How can a binder satisfy exposed charges and cover greasy side chains when they sit side by side? That is the problem posed by a largely helical site on a STAS domain protein from Roseimaritima, where acidic residues and an arginine lie among a tryptophan, leucines and small polar groups. Covering nonpolar surface is generally favorable, but taking water away from a charge is costly unless a partner replaces it.

The target sequence: MWELNQQGAVWILSGDQPINSESIAELDQQIQTCFAGAPPKLVLNLQQVPLLDSAGLEWLWDVRTRCEAMGGAFEIAGPTSLCREILQATRLTHHFVVFDDVVTAAGSFAQ

The starting binder, a nanobody (VHH): DVQLQASGGGSVQAGGSLRLSCVASQNISGFVLMGWYRQVPGSQRERVALIDSLGDAEAGSVEGRFTISRDNAKNSIYLQMNNLKPEDSAVYYCRAFAGGSYWGQGTQVTVSS

Modelled complex:
Amino acid sequence: MWELNQQGAVWILSGDQPINSESIAELDQQIQTCFAGAPPKLVLNLQQVPLLDSAGLEWLWDVRTRCEAMGGAFEIAGPTSLCREILQATRLTHHFVVFDDVVTAAGSFAQ
Amino acid sequence: DVQLQASGGGSVQAGGSLRLSCVASQNISGFVLMGWYRQVPGSQRERVALIDSLGDAEAGSVEGRFTISRDNAKNSIYLQMNNLKPEDSAVYYCRAFAGGSYWGQGTQVTVSS
Repeated sequence: MWELNQQGAVWILSGDQPINSESIAELDQQIQTCFAGAPPKLVLNLQQVPLLDSAGLEWLWDVRTRCEAMGGAFEIAGPTSLCREILQATRLTHHFVVFDDVVTAAGSFAQ
Repeated sequence: DVQLQASGGGSVQAGGSLRLSCVASQNISGFVLMGWYRQVPGSQRERVALIDSLGDAEAGSVEGRFTISRDNAKNSIYLQMNNLKPEDSAVYYCRAFAGGSYWGQGTQVTVSS
């Protein structure tokens, strides 16, 4: 189950399912609201996400590209140990902003 | 910037095979993800296959007939397409995820019955 919540100007997407080809359609549906107006500031909360595969990695890239094209940003927060290993081993951490927790990620947009 | 050059397309009869190649302008060993996509006129581009920097590949919805591979020494990825069907006719594009997202120019595959 994916949930999109807003804290101030920051959108937070949370869920407990793998990010893979089976979940992408629901993920895209859930984030539509954050692209409707102001430049999107989006945090993906990975605290309960058990797994990422190559389709999930593709999705992360496409979402970041879309956020940046609209003048916003996309950040990752709280990956599980397995997801953190996947992000590090594939070197995705060289290209994305990854925080240890959602509060820190959301706070990074303050200024 | 990364430049990608796709090749290997052509005409083939149904049941045949083709191997597509995509050569990058720089070392691909650090690229997070690369893939093949295809587009039929009037449709959106669809994902065919993905391969990450660890060599893990995702099988596309093409019933296991296509295999993606990666050769870092040649700065290339490949798509081996077997048992081709007329519905596989499309322009095939390669894509790289390396800081930004970069697309090749495409190569035409035409499968006749």

Residues are numbered sequentially along each chain, not by an antibody scheme, and CDR1 to CDR3 are the nanobody's variable loops. Every structure and outcome here is computed, with each verdict resting on a model's assessment of the predicted interface and not on an experiment. Each variant is made from, and compared with, the current lead, initially the starting binder.

Q: Binder V32, in CDR1, rests against target W61, T90 and L92. What happens with V to I at position 32?

A: The mutation is predicted to be very harmful and is dropped. No dependable pose emerges, so contacts cannot explain why one extra carbon matters so much in this background.

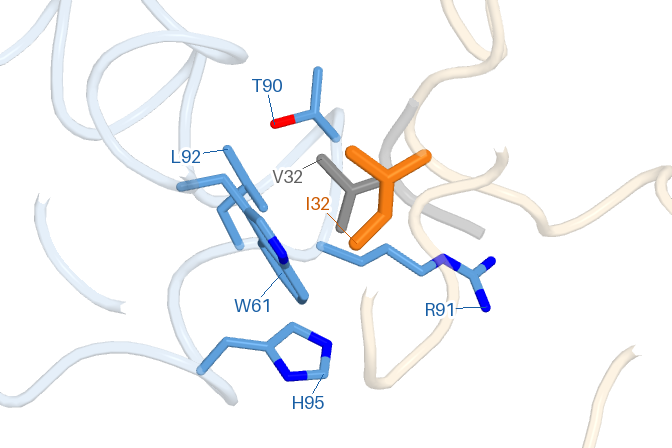
V to I at position 32 near target W61, T90, R91, L92 and H95, with the old side chain gray, the new one orange and target residues blue. Here and below, any dashes link polar atoms that lie close in one sampled model; the text follows the consensus of the predictions, so the two can differ.

Q: In CDR2, binder S53 hydrogen-bonds to the backbone of target T90. How does S to K at position 53 fare?

A: It underperforms badly in silico, and serine stays. The binder cannot be placed reliably. One possibility is that a long, positive side chain is unwelcome near target R91.

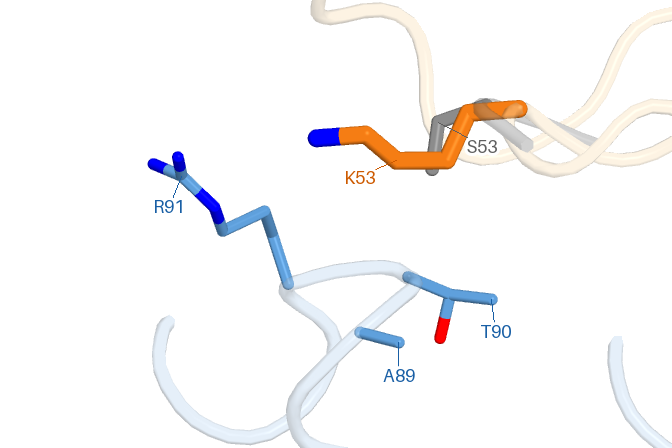
S to K at position 53, beside target A89, T90 and R91.

Q: Binder L54 in CDR2 lies against target A89 and T90, and F97 in CDR3 against target E58 and W61. What about L to I at position 54 with F to I at position 97?

A: The modelled interaction gets stronger, and this variant becomes the current lead. I54 keeps the same partners, while I97 retains only target W61. The backbone of binder A98 gains a hydrogen bond to target H95, that of binder G99 loses one to target R64, and binder V32 leaves target W61 and T90. A smaller residue at 97 may let CDR3 resettle, though either mutation could be responsible.

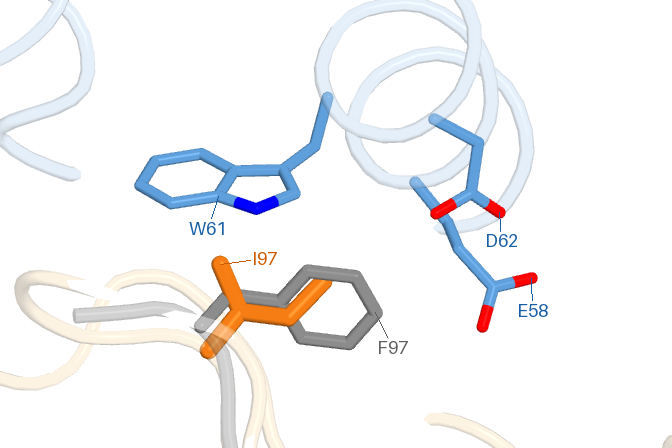
F to I at position 97, with target E58, W61 and D62.

Q: Binder L33, in CDR1, now contacts target S54 and E58. What does L to Y at position 33 do?

A: It is predicted to be severely harmful, so leucine remains. The model finds no convincing arrangement, perhaps because a rigid aromatic ring does not fit against this helix.

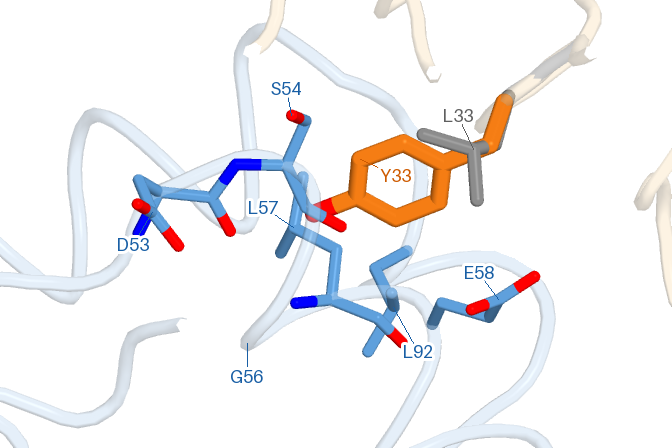
L to Y at position 33, laid onto the earlier design's pose near target S54, L57 and E58.

Q: Binder I54 sits on target A89 and T90, while S101 in CDR3 grazes target W61. How do I to L at position 54 and S to L at position 101 perform together?

A: The pair underperforms by a wide margin in silico and is discarded. Its placement is uncertain. Leucine at 54 was compatible with the starting pose, but that does not prove L101 is the cause.

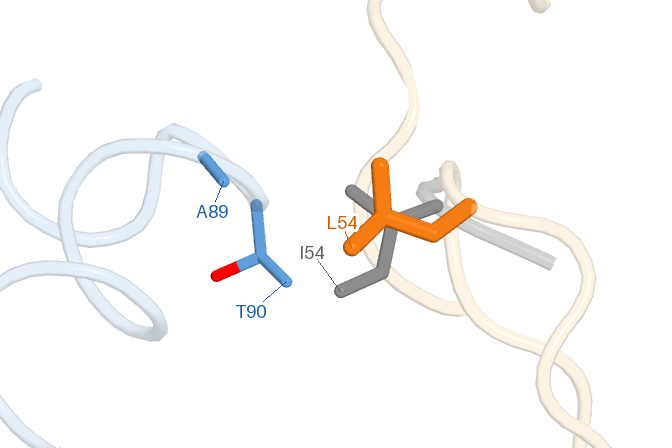
I to L at position 54, overlaid on the earlier design's pose beside target A89 and T90.

Q: In CDR3, the backbone of binder A98 hydrogen-bonds to target H95, and binder G99 brushes target W61 and H95. What follows from A to I at position 98 plus G to L at position 99?

A: The modelled interaction gets much weaker, and neither mutation is kept. There is no trustworthy pose. Bulky nonpolar side chains may disturb the shape of this loop, although their separate effects are unknown.

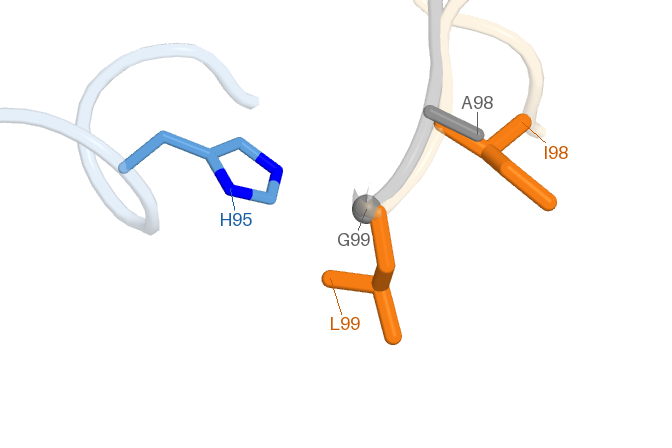
A to I at position 98 and G to L at position 99, near target H95.

Q: In CDR1, binder G30 only just reaches target R91, and binder V32 leans on target L92. What comes of G to N at position 30 with V to I at position 32?

A: The combination is predicted to be helpful and becomes the current lead. N30 lies against target R91 and hydrogen-bonds to it, while I32 spans target W61, L92 and H95. Binder A98 loses its bond to that histidine. An amide plausibly suits the arginine, and isoleucine covers more nonpolar surface. Since I32 alone fared poorly in the starting binder, its effect appears to depend on N30, the changes at 54 and 97, or both.

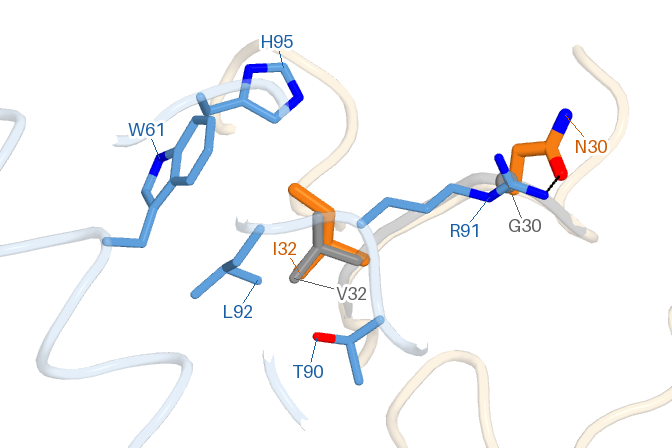
G to N at position 30 and V to I at position 32, with target W61, T90, R91, L92 and H95.

Q: Binder I32 touches target W61, L92 and H95, and D56 in CDR2 hydrogen-bonds to the backbone of target S54. What about I to V at position 32 with D to A at position 56?

A: Together they are predicted to be harmless but no improvement, so the current lead stands. V32 reaches only target L92, A56 bonds to target S54 through its own backbone, and binder L33 loses touch with that serine. Neither replaced side chain seems essential, unless opposing effects cancel.

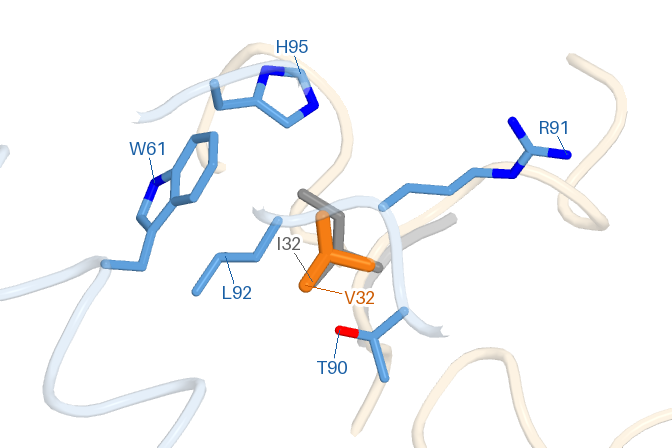
I to V at position 32, among target W61, T90, R91, L92 and H95.

Q: Binder G99 makes only glancing contact with target W61 and H95. How does G to M at position 99 turn out?

A: In silico it underperforms heavily and is set aside. No reliable complex is predicted. A long, greasy side chain may suit this loop position poorly, which would also fit the variant containing L99.

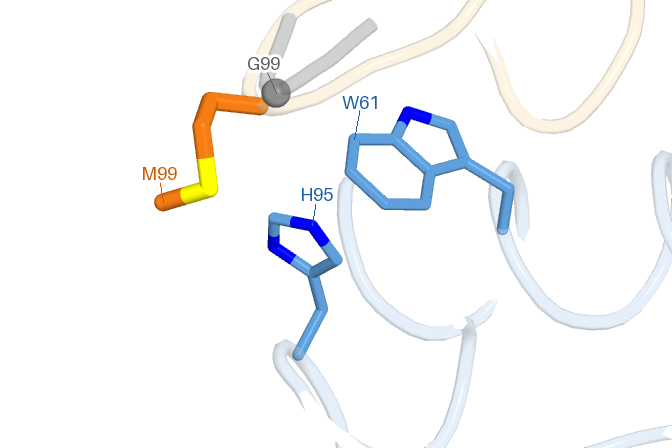
G to M at position 99, placed on the earlier design's pose near target W61 and H95.

Q: Binder L50 in CDR2 covers target S54, A55 and E58, and binder I97 meets target W61. What results from L to F at position 50 and I to V at position 97?

A: This pair is predicted to be very harmful and is not retained. The pose is too uncertain to read. Crowding at 50 and reduced reach at 97 are both plausible causes.

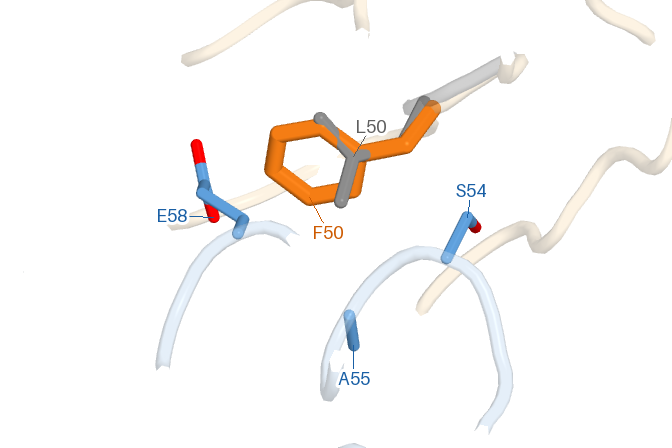
L to F at position 50, facing target S54, A55 and E58.

Q: Binder G99 still skims target W61 and H95. What is the effect of G to D at position 99?

A: The variant outperforms the current lead in silico and replaces it. D99 touches the same residues just as lightly. Elsewhere, binder D56 now sits near target D53, an ordinarily unfavorable pairing of negative charges. These contacts do not explain the gain, but position 99 evidently need not be glycine.

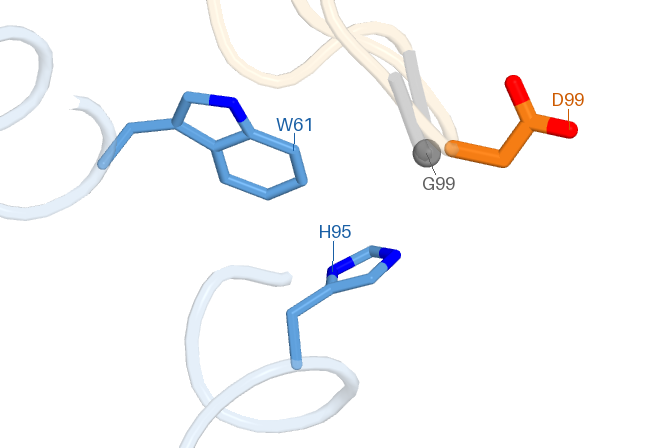
G to D at position 99, with target W61 and H95.

Q: Binder L50 contacts target S54, A55 and E58, while the binder's own E58, in CDR2, hydrogen-bonds to target S21. How does L to F at position 50 fare with E to A at position 58?

A: The modelled interaction gets weaker, and both mutations are dropped. F50 lies on target S54 and E58, A58 lies on target D53, and both backbones bond to target S54. Binder R47 gains a salt bridge to target D62, but the bond to target S21 disappears, as does that from binder D56 to target S54. The rearrangement may cost more than it returns.

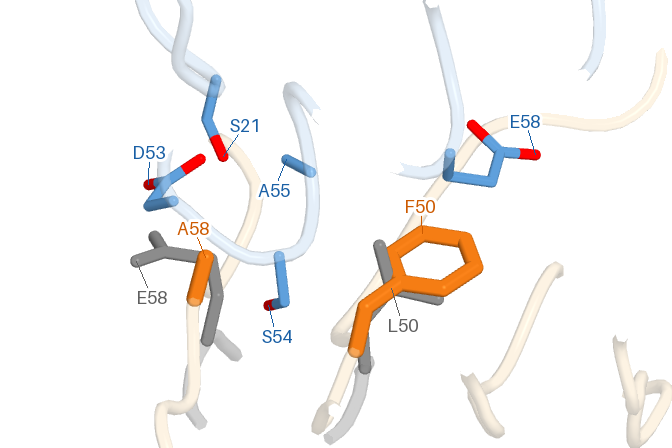
L to F at position 50 and E to A at position 58, with target S21, D53, S54, A55 and E58.

Q: Binder L50 rests on target S54, A55 and E58, and its CDR2 neighbor D52 on target S54 and L57. What about L to T at position 50 with D to I at position 52?

A: The modelled interaction is about unchanged, and the current lead stays. T50 hydrogen-bonds to target S54 and the backbone of target A55, while I52 contacts target S54 and T90. Binder D56 and E58 lose their hydrogen bonds to the target, so new polar contacts may simply offset lost ones.

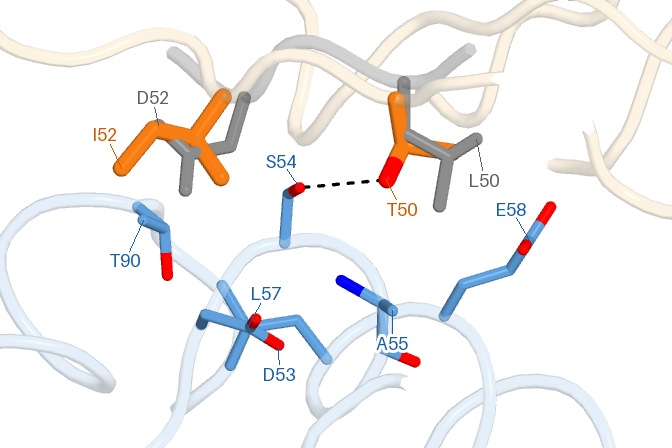
L to T at position 50 and D to I at position 52, near target S54, A55, L57, E58 and T90.

Q: Binder N30 touches and hydrogen-bonds to target R91. What does N to R at position 30 bring?

A: It is predicted to be harmless, without a gain, and is not adopted. R30 still lies along target R91, but the hydrogen bond gives way to neighboring positive charges. That bond therefore seems dispensable, and water may soften the repulsion.

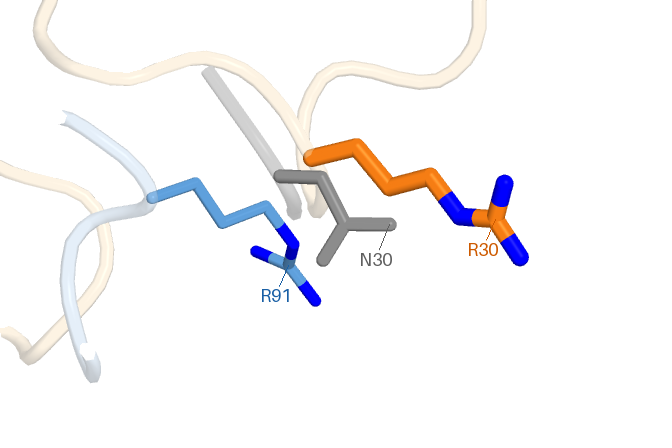
N to R at position 30, next to target R91.

Q: Binder D56 bonds to the backbone of target S54 near target D53, and binder I97 presses on target W61. What happens with D to T at position 56 and I to M at position 97?

A: The variant underperforms sharply in silico and is discarded. T56 bonds through its backbone to target S54, and M97 reaches target E58 as well as W61. Binder D52 leaves target S54 and L57, and binder E58 loses target S21. The longer residue at 97 may shift the binder, but threonine's part cannot be separated.

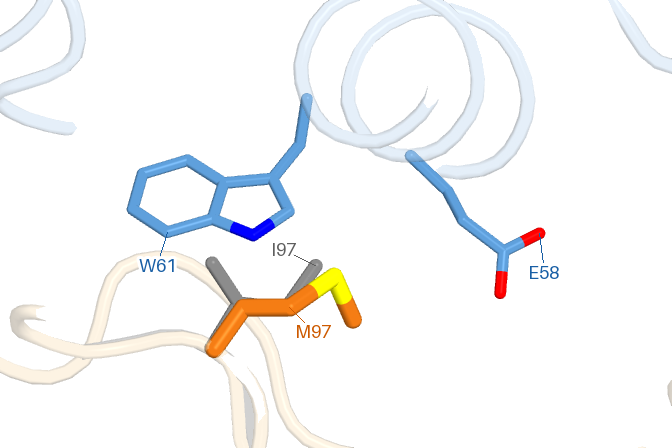
I to M at position 97, with target E58 and W61.

Q: Binder G55, in CDR2, has no consistent contact with the target. How does G to D at position 55 perform?

A: This mutation is predicted to be helpful and joins the current lead. D55 has no lasting target partner either, so contacts offer no explanation. An effect on loop shape or overall charge is conceivable.

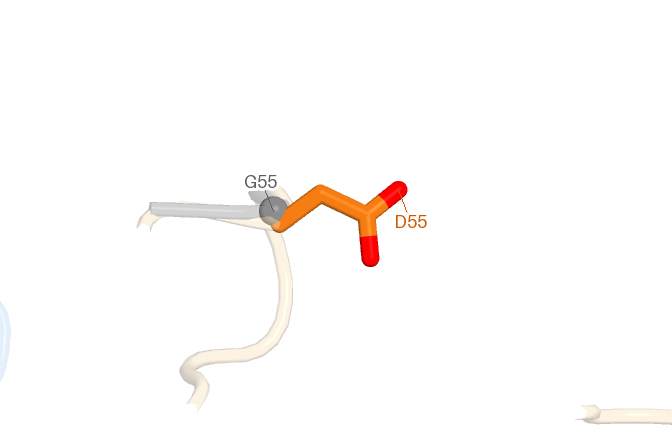
G to D at position 55, with no target residue near enough to show.

Q: Binder S53 now only grazes target A89 and T90. What comes of S to L at position 53?

A: The variant performs on a par with the current lead in silico, so serine is kept. L53 settles against target T90 and R91. Covering these fairly polar residues with leucine may bring little net benefit.

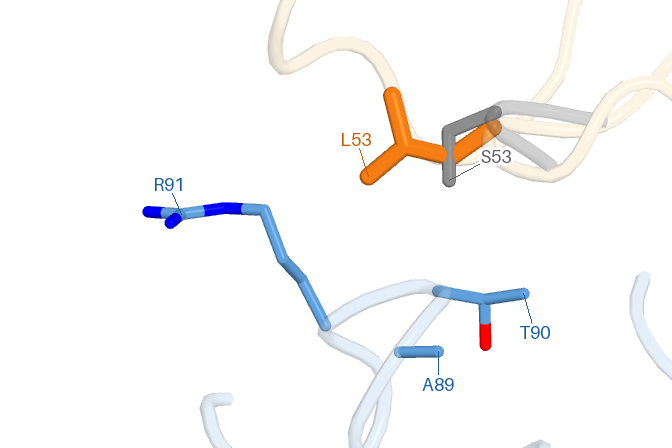
S to L at position 53, beside target A89, T90 and R91.

Q: Binder A98 lightly touches target W61 and H95. What does A to K at position 98 do?

A: The modelled interaction holds roughly steady, and alanine stays. K98 hydrogen-bonds to target H95 through its backbone, as alanine once did, suggesting that the lysine side chain adds little.

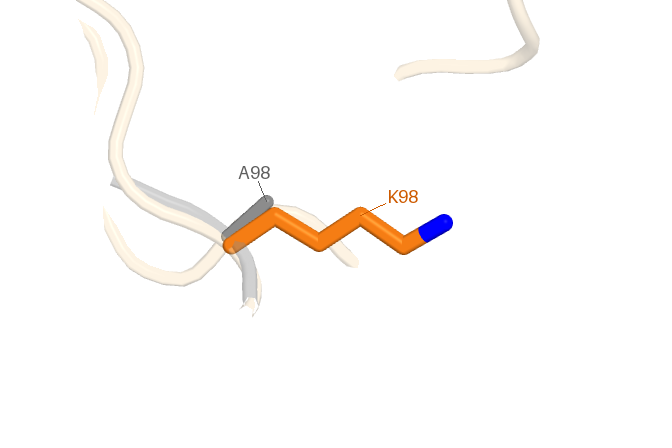
A to K at position 98, with no target residue close enough to draw.

Q: Binder L33 lies against target L57 and E58, and binder I54 against target A89 and T90. What follows from L to P at position 33 with I to L at position 54?

A: The modelled interaction becomes far weaker, and neither mutation is carried forward. P33 keeps target E58 but loses L57, L54 retains the same partners, and binder I97 picks up target E58. Proline may remove useful nonpolar contact or strain CDR1, though L54 could contribute, having appeared in another poor variant.

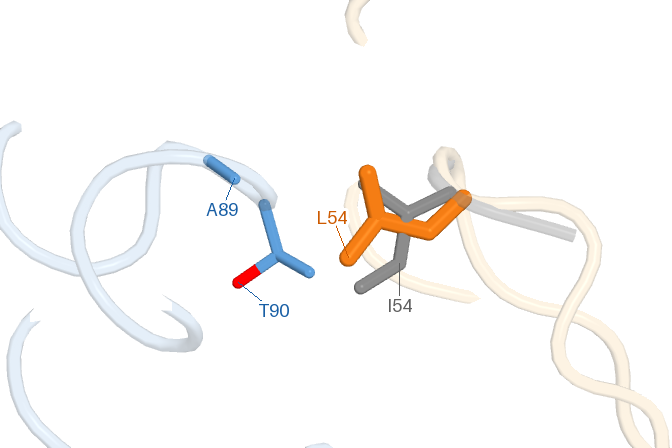
I to L at position 54, against target A89 and T90.

The best design overall carries G to N at position 30, V to I at 32, L to I at 54, G to D at 55, F to I at 97 and G to D at 99. It far outperforms the starting binder in silico, and its interface is predicted with confidence.

Its sequence: DVQLQASGGGSVQAGGSLRLSCVASQNISNFILMGWYRQVPGSQRERVALIDSIDDAEAGSVEGRFTISRDNAKNSIYLQMNNLKPEDSAVYYCRAIADGSYWGQGTQVTVSS

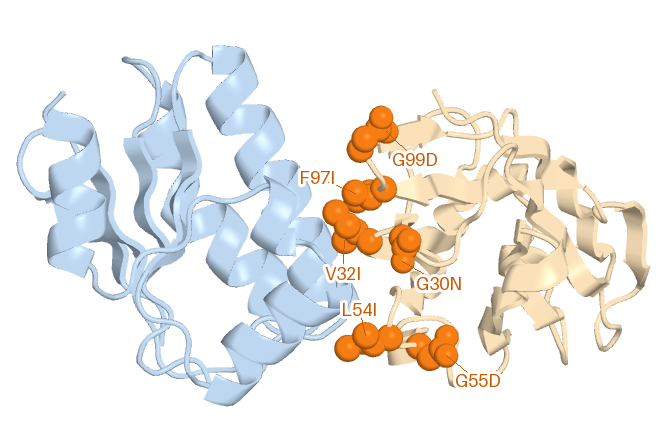
The whole final complex, with the target pale blue, the binder pale orange and side chains that differ from the start as orange spheres.

The predictions favor medium-sized aliphatic side chains on the target's helices, with charged partners close by. Binder I32 and I97 share target W61, with I32 extending to target L92 and H95. Binder L33 covers target L57 and E58, binder L50 covers target S54, A55 and E58, and binder I54 covers target A89 and T90. The binder's framework residues Y37 and R47 give target E58 a hydrogen bond and a salt bridge, while R95 in CDR3 pairs with target E58 and D62. Those polar partners are never mutated, so their importance is inferred from the structure alone.

Elsewhere the predictions allow more choice: asparagine or arginine at binder position 30, serine or leucine at 53, alanine or lysine at 98, and threonine at 50 when paired with isoleucine at 52. They favor aspartate at 55 and 99 despite little direct contact. They argue against tyrosine at 33, lysine at 53 and methionine at 99, each tested alone. Evidence from paired mutations also cautions against proline at 33, phenylalanine at 50, a return to leucine at 54, valine or methionine at 97, and added greasy bulk at 98, 99 or 101. As isoleucine at 32 shows, these preferences can depend on the rest of the binder.